The target is an HPt domain-containing protein from Sphingobacterium.

Target sequence: MIYQIIKPEIIQSAMMNNVEMIKQFLELYLLHTPLDFEKLTQAVSKKNKVDIAHYAHHIKPTMEYIGASEMRINFQELETLAKSDVLVEELEDTFTTIGKQFDLLMTELQSYLESLP

Starting antibody Fv (heavy chain H: and light chain L:, each numbered sequentially; unprefixed residues are the target's): VH: QVQLQESGPGLVKPSETLSVTCTVSGGSTSRGFYLLGWIRQPPGKGLEWIGSIYNNGSTNYNPSLKSRVTISVDTSKNQFSLKLSSVTAADTAVYYCARGGGIDFYGYDLGIGGYFAHWGQGTLVTVSS VL: DIQMTQSPSTLSASVGDSVTITCRASQSVSNFLAWYQQKPGKAPKLLIYKASTLQSGVPSRFSGSGSGTEFTLTISSLQPDDFATYYCQQSFSSSLTFGQGTKLEIK

A model of the two together, with the target as the first chain:
Amino acid sequence: MIYQIIKPEIIQSAMMNNVEMIKQFLELYLLHTPLDFEKLTQAVSKKNKVDIAHYAHHIKPTMEYIGASEMRINFQELETLAKSDVLVEELEDTFTTIGKQFDLLMTELQSYLESLP
Amino acid sequence: QVQLQESGPGLVKPSETLSVTCTVSGGSTSRGFYLLGWIRQPPGKGLEWIGSIYNNGSTNYNPSLKSRVTISVDTSKNQFSLKLSSVTAADTAVYYCARGGGIDFYGYDLGIGGYFAHWGQGTLVTVSS
Amino acid sequence: DIQMTQSPSTLSASVGDSVTITCRASQSVSNFLAWYQQKPGKAPKLLIYKASTLQSGVPSRFSGSGSGTEFTLTISSLQPDDFATYYCQQSFSSSLTFGQGTKLEIK
Repeated sequence: MIYQIIKPEIIQSAMMNNVEMIKQFLELYLLHTPLDFEKLTQAVSKKNKVDIAHYAHHIKPTMEYIGASEMRINFQELETLAKSDVLVEELEDTFTTIGKQFDLLMTELQSYLESLP
Repeated sequence: QVQLQESGPGLVKPSETLSVTCTVSGGSTSRGFYLLGWIRQPPGKGLEWIGSIYNNGSTNYNPSLKSRVTISVDTSKNQFSLKLSSVTAADTAVYYCARGGGIDFYGYDLGIGGYFAHWGQGTLVTVSS
Repeated sequence: DIQMTQSPSTLSASVGDSVTITCRASQSVSNFLAWYQQKPGKAPKLLIYKASTLQSGVPSRFSGSGSGTEFTLTISSLQPDDFATYYCQQSFSSSLTFGQGTKLEIK
């Protein structure tokens, strides 16, 4: 399987190639991270820049654990814009990009989890 | 907060089995998983990784030692054991247990990455007749 | 096994100096690289993980950089407490390996 968002080699190295630990991590990720992303989505909808920064900051480091480096950069950009004086409209392109990446990410994580023995 | 204490006999005869126990205390939540490593250091020399174990019992061993090493866990006692069989004078070293760094992931402690944030004080094991 | 080679083996410096220690991997380890400090008779202490992330409680005069096969530990404005032996360690493979160590001595 060729993945665009995740890097299985990063996930494997982080868990010392331990399939049981990788599975547990992926299950926790799939369970919790979409809930945080929904909160971010609501914060953007409500134009609440404090909450946008908060949820982007909280989700951002989780991208490191799965090798999603481009997504981490985009979450950092979103957090930076939310903390600046720009209007919420100025961060909408970044959020739209992240949303598409997040949908693919969930598909990829589920596919990777199913591929494990 | 996390504390590690190695214990065991300080002297082992050649050809016998070296045995060290690590007792882990402290730490935050009990949910998740963590990595414990065994590292040794011969007097005046560098560090050598022996092997690692997750709290679910899954192990990785240094290939050069794999035929002689067993690492195990007793979760009821928060204890990890190292056994190294058929020892020689070359196995004389300070033996450390160390716990992998953890992250908080939605209330779970996850030991990620194979780097060691917490170390015991070490115990010298001498192999001598 | 991934071989980790440190340079120099010994380094002499004065309080207030800035020093750099290099760690080279025989193949790429991505950013799975940690640095440890060890003083005589003591256990190693983690300074840096993921090549550049400072461990909690470690002074900001310590910094790490690099990825792939070449990594550096930089200590700016050396303090007396910094004279010790330093080890790098890769965790990219499930067979963890340490560098041979760099002894930082007072000049």

All structures and effects on binding are computed, not measured, and reflect how a prediction judges the interface.

The first mutant, H:L110H, ranks far lower than the starting design. The leucine, in CDR-H3, packs against target F25, while the histidine version yields no reliable model of the complex. A polar imidazole is probably a poor partner for this hydrophobic surface. The starting design remains the current lead.

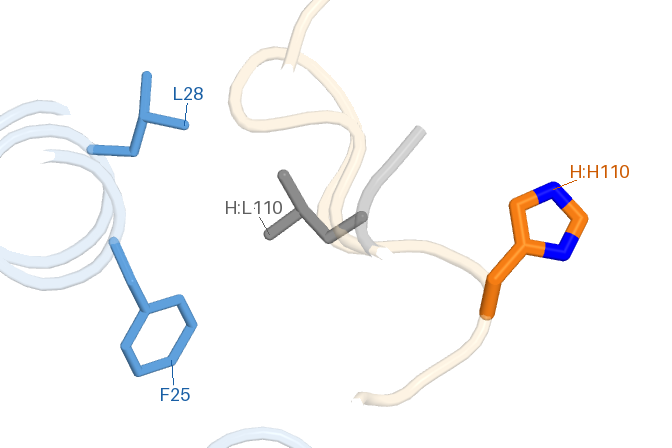
H:L110H laid onto the earlier pose near F25 and L28, with the old side chain gray, the new one orange and target residues blue. In every panel, a dashed line is a polar contact in that particular model; the discussion ignores those that don't recur across predictions.

H:Y106K is predicted to impair binding severely and is dropped. This CDR-H3 tyrosine lies against H32, D36 and H58 and hydrogen-bonds to D36. Lysine could in principle pair with the aspartate, but the mutant cannot be placed with confidence. Charge alone apparently does not replace a broad ring with a hydroxyl at its tip.

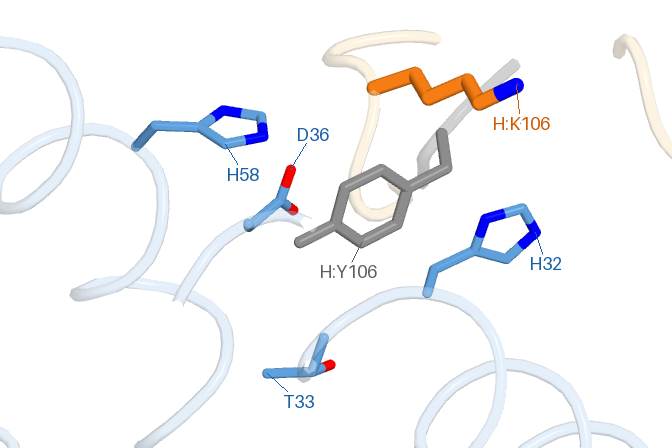
H:Y106K with target H32, T33, D36 and H58.

With H:S58N+L:S94G, the modelled interaction gets stronger, and this mutant becomes the current lead. In CDR-H2, the serine only grazes N18 and E20, whereas the longer asparagine rests against N18. Position L:94, in CDR-L3, stays at the fringe of M16 and N17. Around M16, H:Y54 gains packing and H:N60 gains a hydrogen bond to the backbone, while H:S52 loses its contact. A closer fit to this target loop may explain the gain, though neither substitution is tested alone.

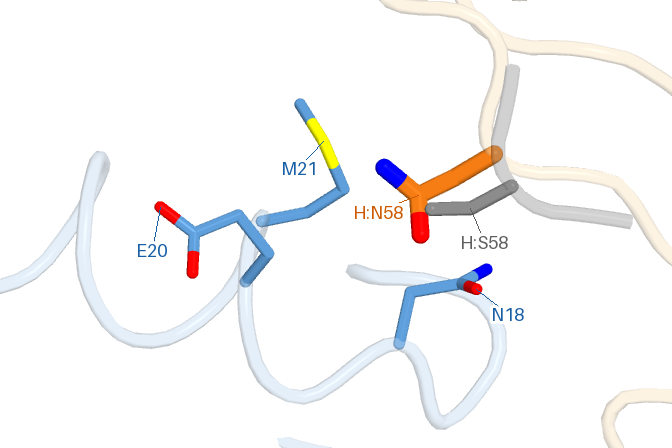
H:S58N with target N18, E20 and M21.

H:T59I+H:Y106L ranks much worse than the current lead and is discarded. The CDR-H2 threonine just brushes N18, and isoleucine finds no lasting partner. Leucine at H:106 keeps H32 and H58, reaches T62 and hydrogen-bonds through its backbone to H58, but gives up T33 and D36. H:I112 also leaves A14. The missing tyrosine bond to D36 is a plausible cost, although H:T59I may contribute.

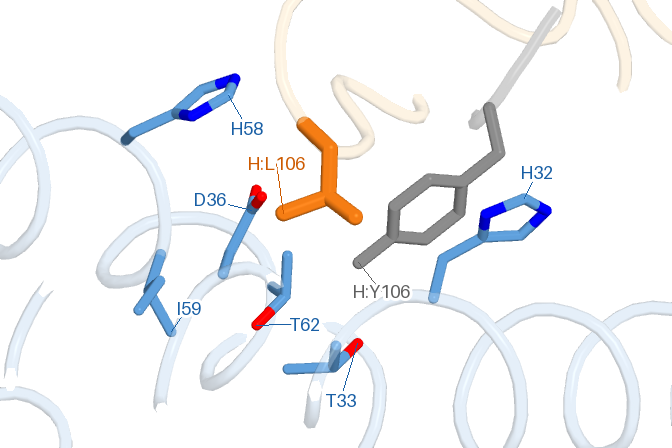
H:Y106L, with the old binder laid onto the new pose, near target H32, T33, D36, H58 and T62.

The pair H:Y108H+H:G114W, both in CDR-H3, is expected to hurt badly, so the current lead stands. Tyrosine spans L28 and H32, while the smaller histidine keeps only L28. Tryptophan packs against M16 and M21, where glycine hardly reaches M16. H:Y106 gains a hydrogen bond to T33 but leaves H58, H:L110 leaves L28, and H:N60 loses its bond to the M16 backbone. The added bulk may displace its neighbors, but the two effects cannot be separated.

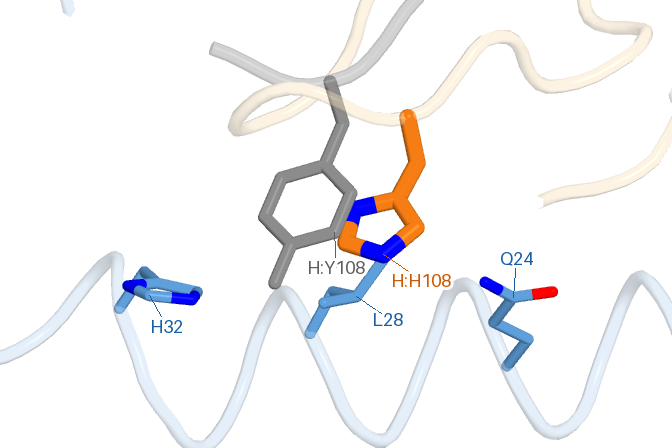
H:Y108H with target Q24, L28 and H32.

H:Y106M+L:F92I ranks far lower and is not kept. In the current lead, H:Y106 covers H32, T33, D36 and H58, and L:F92 in CDR-L3 packs against S13 and bonds to it through its own backbone. The mutant has no dependable pose. Methionine, like leucine, cannot reproduce the hydroxyl bond to D36, though losing the light-chain ring could matter too.

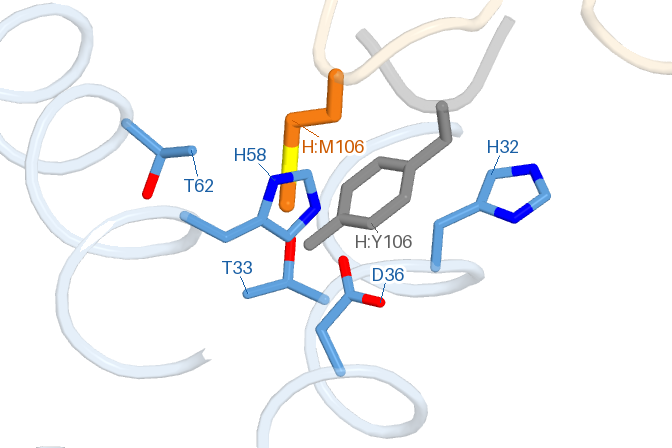
H:Y106M with target H32, T33, D36, H58 and T62.

H:L110Y+H:G111P is predicted to improve binding and takes over as the current lead. Leucine touches F25 and L28; tyrosine extends that patch to M21 and Q24, with hydrogen bonds to Q24 and the F25 backbone. Proline packs against M21, where glycine only skims A14, and may also stiffen CDR-H3. Elsewhere, H:F33 reaches E20 and H:N56 hydrogen-bonds to N18 and E20, while H:F105 loses T62 and H:Y106 loses packing on D36 and H58. Fuller coverage of the M21 to L28 helix face likely outweighs those losses, with credit belonging to the pair.

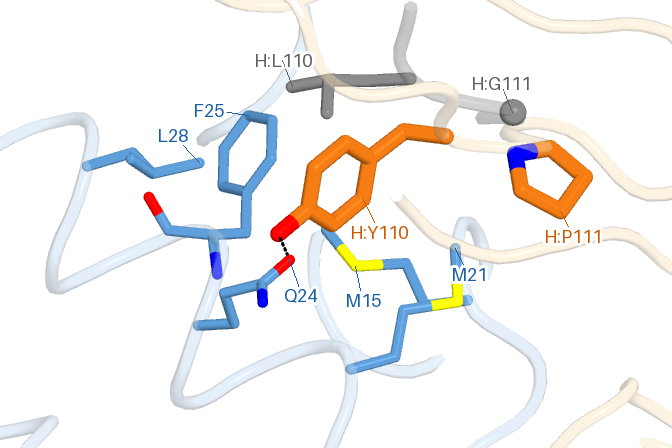
H:L110Y+H:G111P with target M15, M21, Q24, F25 and L28.

For H:N56S+L:F32Y, the modelled interaction gets weaker, and the mutant is set aside. The CDR-H2 asparagine hydrogen-bonds to N18 and E20, which the shorter serine scarcely reaches. In CDR-L1, tyrosine meets I10, S13 and A14 just as phenylalanine does. H:Y54 gains a bond to the M16 backbone and H:F105 regains T62, but H:Y54 loses M21, H:N58 loses N18 and H:N60 loses M16. The contacts point toward a loosened CDR-H2, without isolating the cause.

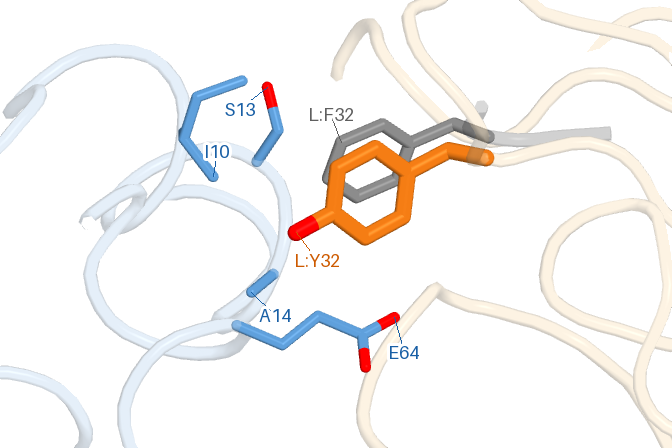
L:F32Y with target I10, S13, A14 and E64.

H:N56Y+H:Y108L ranks far worse, leaving the current lead in place. It removes the amide that bonds to N18 and E20 and the ring that lies on Q24 and L28. No trustworthy pose emerges, so crowding at H:56 and reduced coverage at H:108 are only possible explanations.

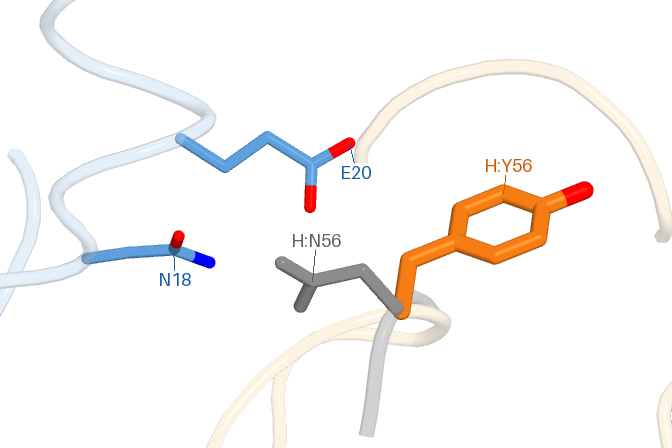
H:N56Y laid onto the earlier pose near target N18 and E20.

H:F33Y+H:G114A is expected to hurt a great deal and is not carried forward. The CDR-H1 phenylalanine packs against E20, M21 and Q24. Tyrosine keeps the last two and hydrogen-bonds to Q24, while H:Y110 loses both its bond and its packing there, and H:N56 loses its bond to E20. The tyrosines may compete for Q24. Alanine makes only a glancing contact with M16, but H:114 may need the small size or flexibility of glycine, which would also fit the tryptophan result.

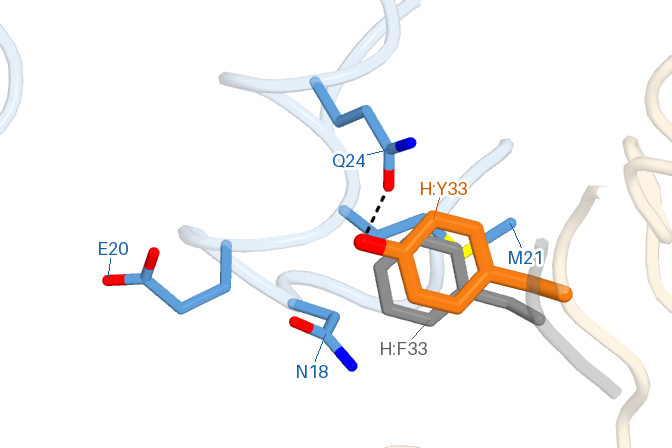
H:F33Y with target N18, E20, M21 and Q24.

Binding is predicted to be much weaker with H:Y110P+L:F92R, so the current lead is retained. Proline keeps none of the tyrosine's hold on M21, Q24, F25 and L28. Arginine trades packing on S13 for a bond from its backbone to N17. The whole pose shifts: H:Y54 now bonds to the A14 backbone, H:N56 bonds to Q24 instead of N18, and H:F33 leaves E20. Losing the large side chain at H:110 probably removes an anchor, though the arginine may share responsibility.

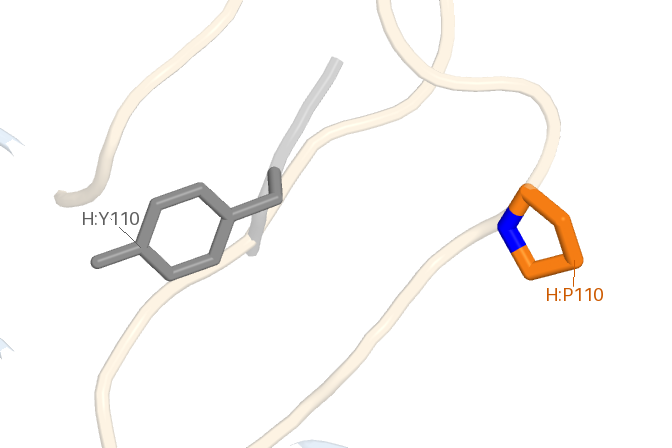
H:Y110P, with the old binder laid onto the new pose and no target residue close enough to be drawn.

H:Y110F ranks higher and becomes the current lead. Phenylalanine keeps the packing on M21, Q24, F25 and L28 without the tyrosine's hydrogen bonds. H:F105 recovers T62, and L:F92 reaches E9. As the only substitution, it shows that the hydroxyl is dispensable in the model. Burying that polar group may cost more than its bonds return, consistent with the poor showing of histidine here.

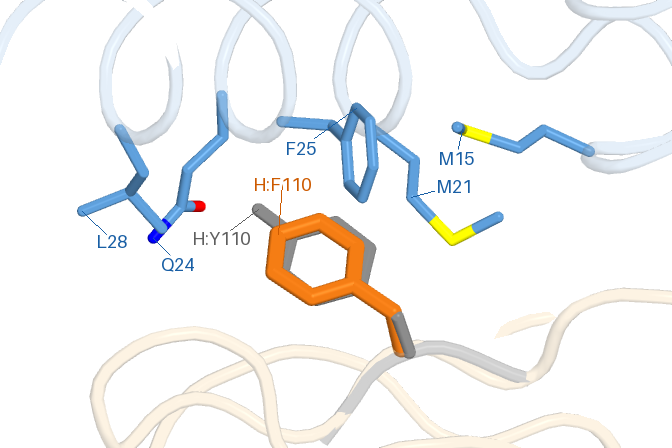
H:Y110F with target M15, M21, Q24, F25 and L28.

H:S52V ranks about level with the current lead and is not adopted. Valine in CDR-H2 packs against M16, which serine only grazes, but H:L35 loses its own contact with that methionine. One hydrophobic contact seems simply to replace another.

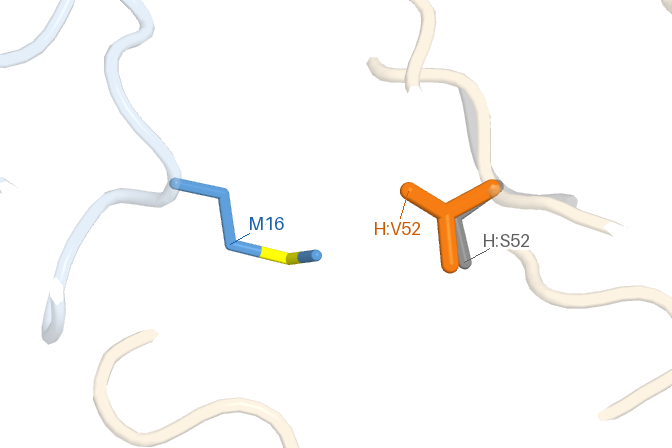
H:S52V with target M16.

H:F33V+H:Y106F is predicted to impair binding, and the current lead is unchanged. Valine keeps M21 but falls short of E20 and Q24. Phenylalanine at H:106 packs against H32 and T33 but cannot make the tyrosine's hydrogen bonds to T33 and D36. H:N56 also loses its bonds to N18 and E20, and H:Y54 leaves M16. New contacts, including H:F110 with M15 and L:K50 with Y65, evidently do not compensate. Either substitution could account for the decline.

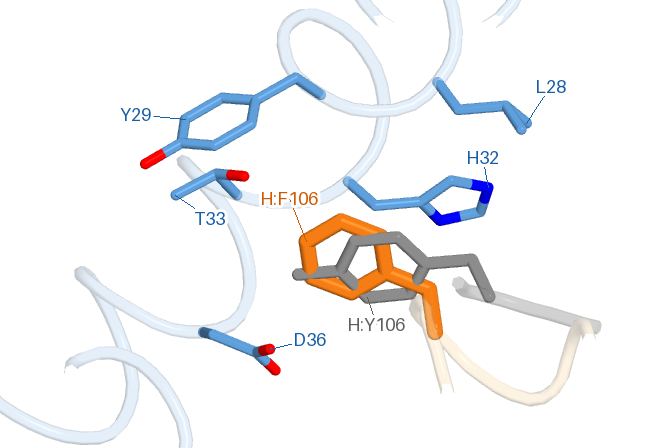
H:Y106F with target L28, Y29, H32, T33 and D36.

H:F105L+H:Y106H ranks worse and is dropped. The CDR-H3 phenylalanine reaches F25, L28, Y29 and T62, while leucine keeps only F25 and L28. Histidine stays on H32 without bonding to T33 or D36, and H:N56 loses packing on E20. Both replacements appear too short to span their sites, though their separate costs are unknown.

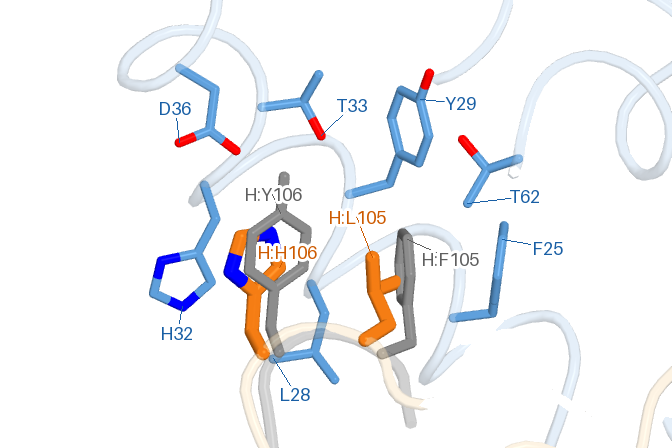
H:F105L+H:Y106H with target F25, L28, Y29, H32, T33, D36 and T62.

With H:N60Y, the modelled interaction is essentially unchanged, and the substitution is not kept. Both residues pack against M16 from CDR-H2, and tyrosine adds a hydrogen bond to its backbone. However, L:F92 loses E9 and L:S93 loses its backbone bond to S13, which may offset the gain.

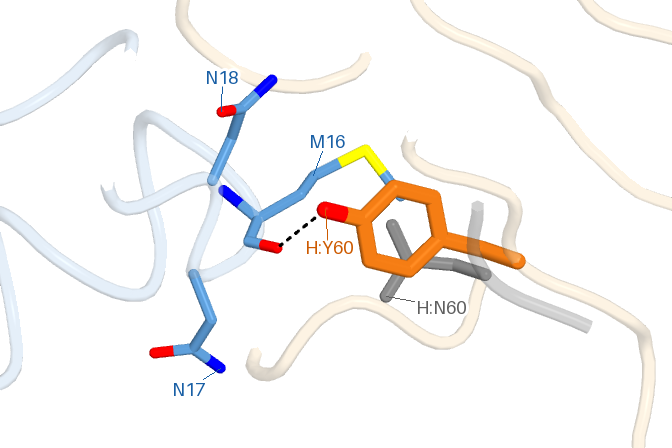
H:N60Y with target M16, N17 and N18.

The best design overall carries H:S58N, H:L110F, H:G111P and L:S94G. It ranks far higher than the start, and its interface is predicted with confidence.

Final sequence: VH: QVQLQESGPGLVKPSETLSVTCTVSGGSTSRGFYLLGWIRQPPGKGLEWIGSIYNNGNTNYNPSLKSRVTISVDTSKNQFSLKLSSVTAADTAVYYCARGGGIDFYGYDFPIGGYFAHWGQGTLVTVSS VL: DIQMTQSPSTLSASVGDSVTITCRASQSVSNFLAWYQQKPGKAPKLLIYKASTLQSGVPSRFSGSGSGTEFTLTISSLQPDDFATYYCQQSFSGSLTFGQGTKLEIK

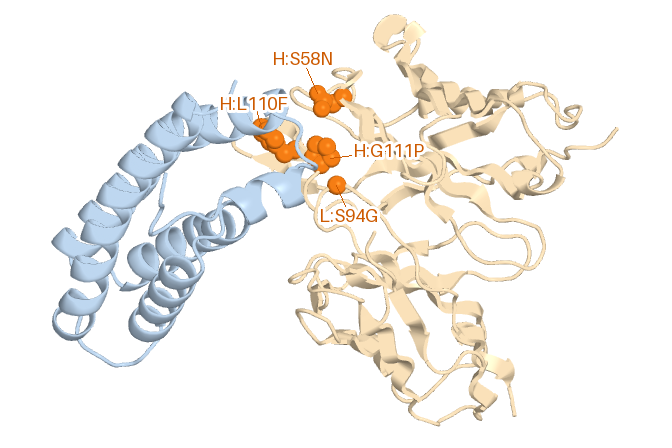
The final complex, with the target pale blue, the binder pale orange and side chains that differ from the start as orange spheres.

For this target, the predictions favor aromatic coverage of the helix face formed by M21, Q24, F25, L28 and Y29. Phenylalanine suits H:110 best among the residues tried, with H:P111 beside it, and H:F33, H:F105 and H:Y108 complete the patch. At the polar edge, they favor tyrosine at H:106, with its ring on H32 and its hydroxyl available to T33 and D36. Asparagines at H:56 and H:58 suit the region around N18 and E20.

M16 is already surrounded by H:L35, H:Y54, H:N60 and L:L96, and larger residues at H:52 or H:60 bring no predicted benefit. The model also retains the H:G113 backbone bond to A14, L:F32 against I10, S13 and A14, and the L:K50 salt bridge to E64, though none is tested in isolation.

The clearest substitutions to avoid are histidine at H:110 and lysine at H:106. Evidence from paired substitutions also argues against other replacements of H:Y106, proline at H:110, any side chain at H:114, and changes to H:F33, H:N56, H:F105, H:Y108 or L:F92. An added hydrogen bond does not by itself improve predicted binding, especially when neighboring contacts are lost along the way.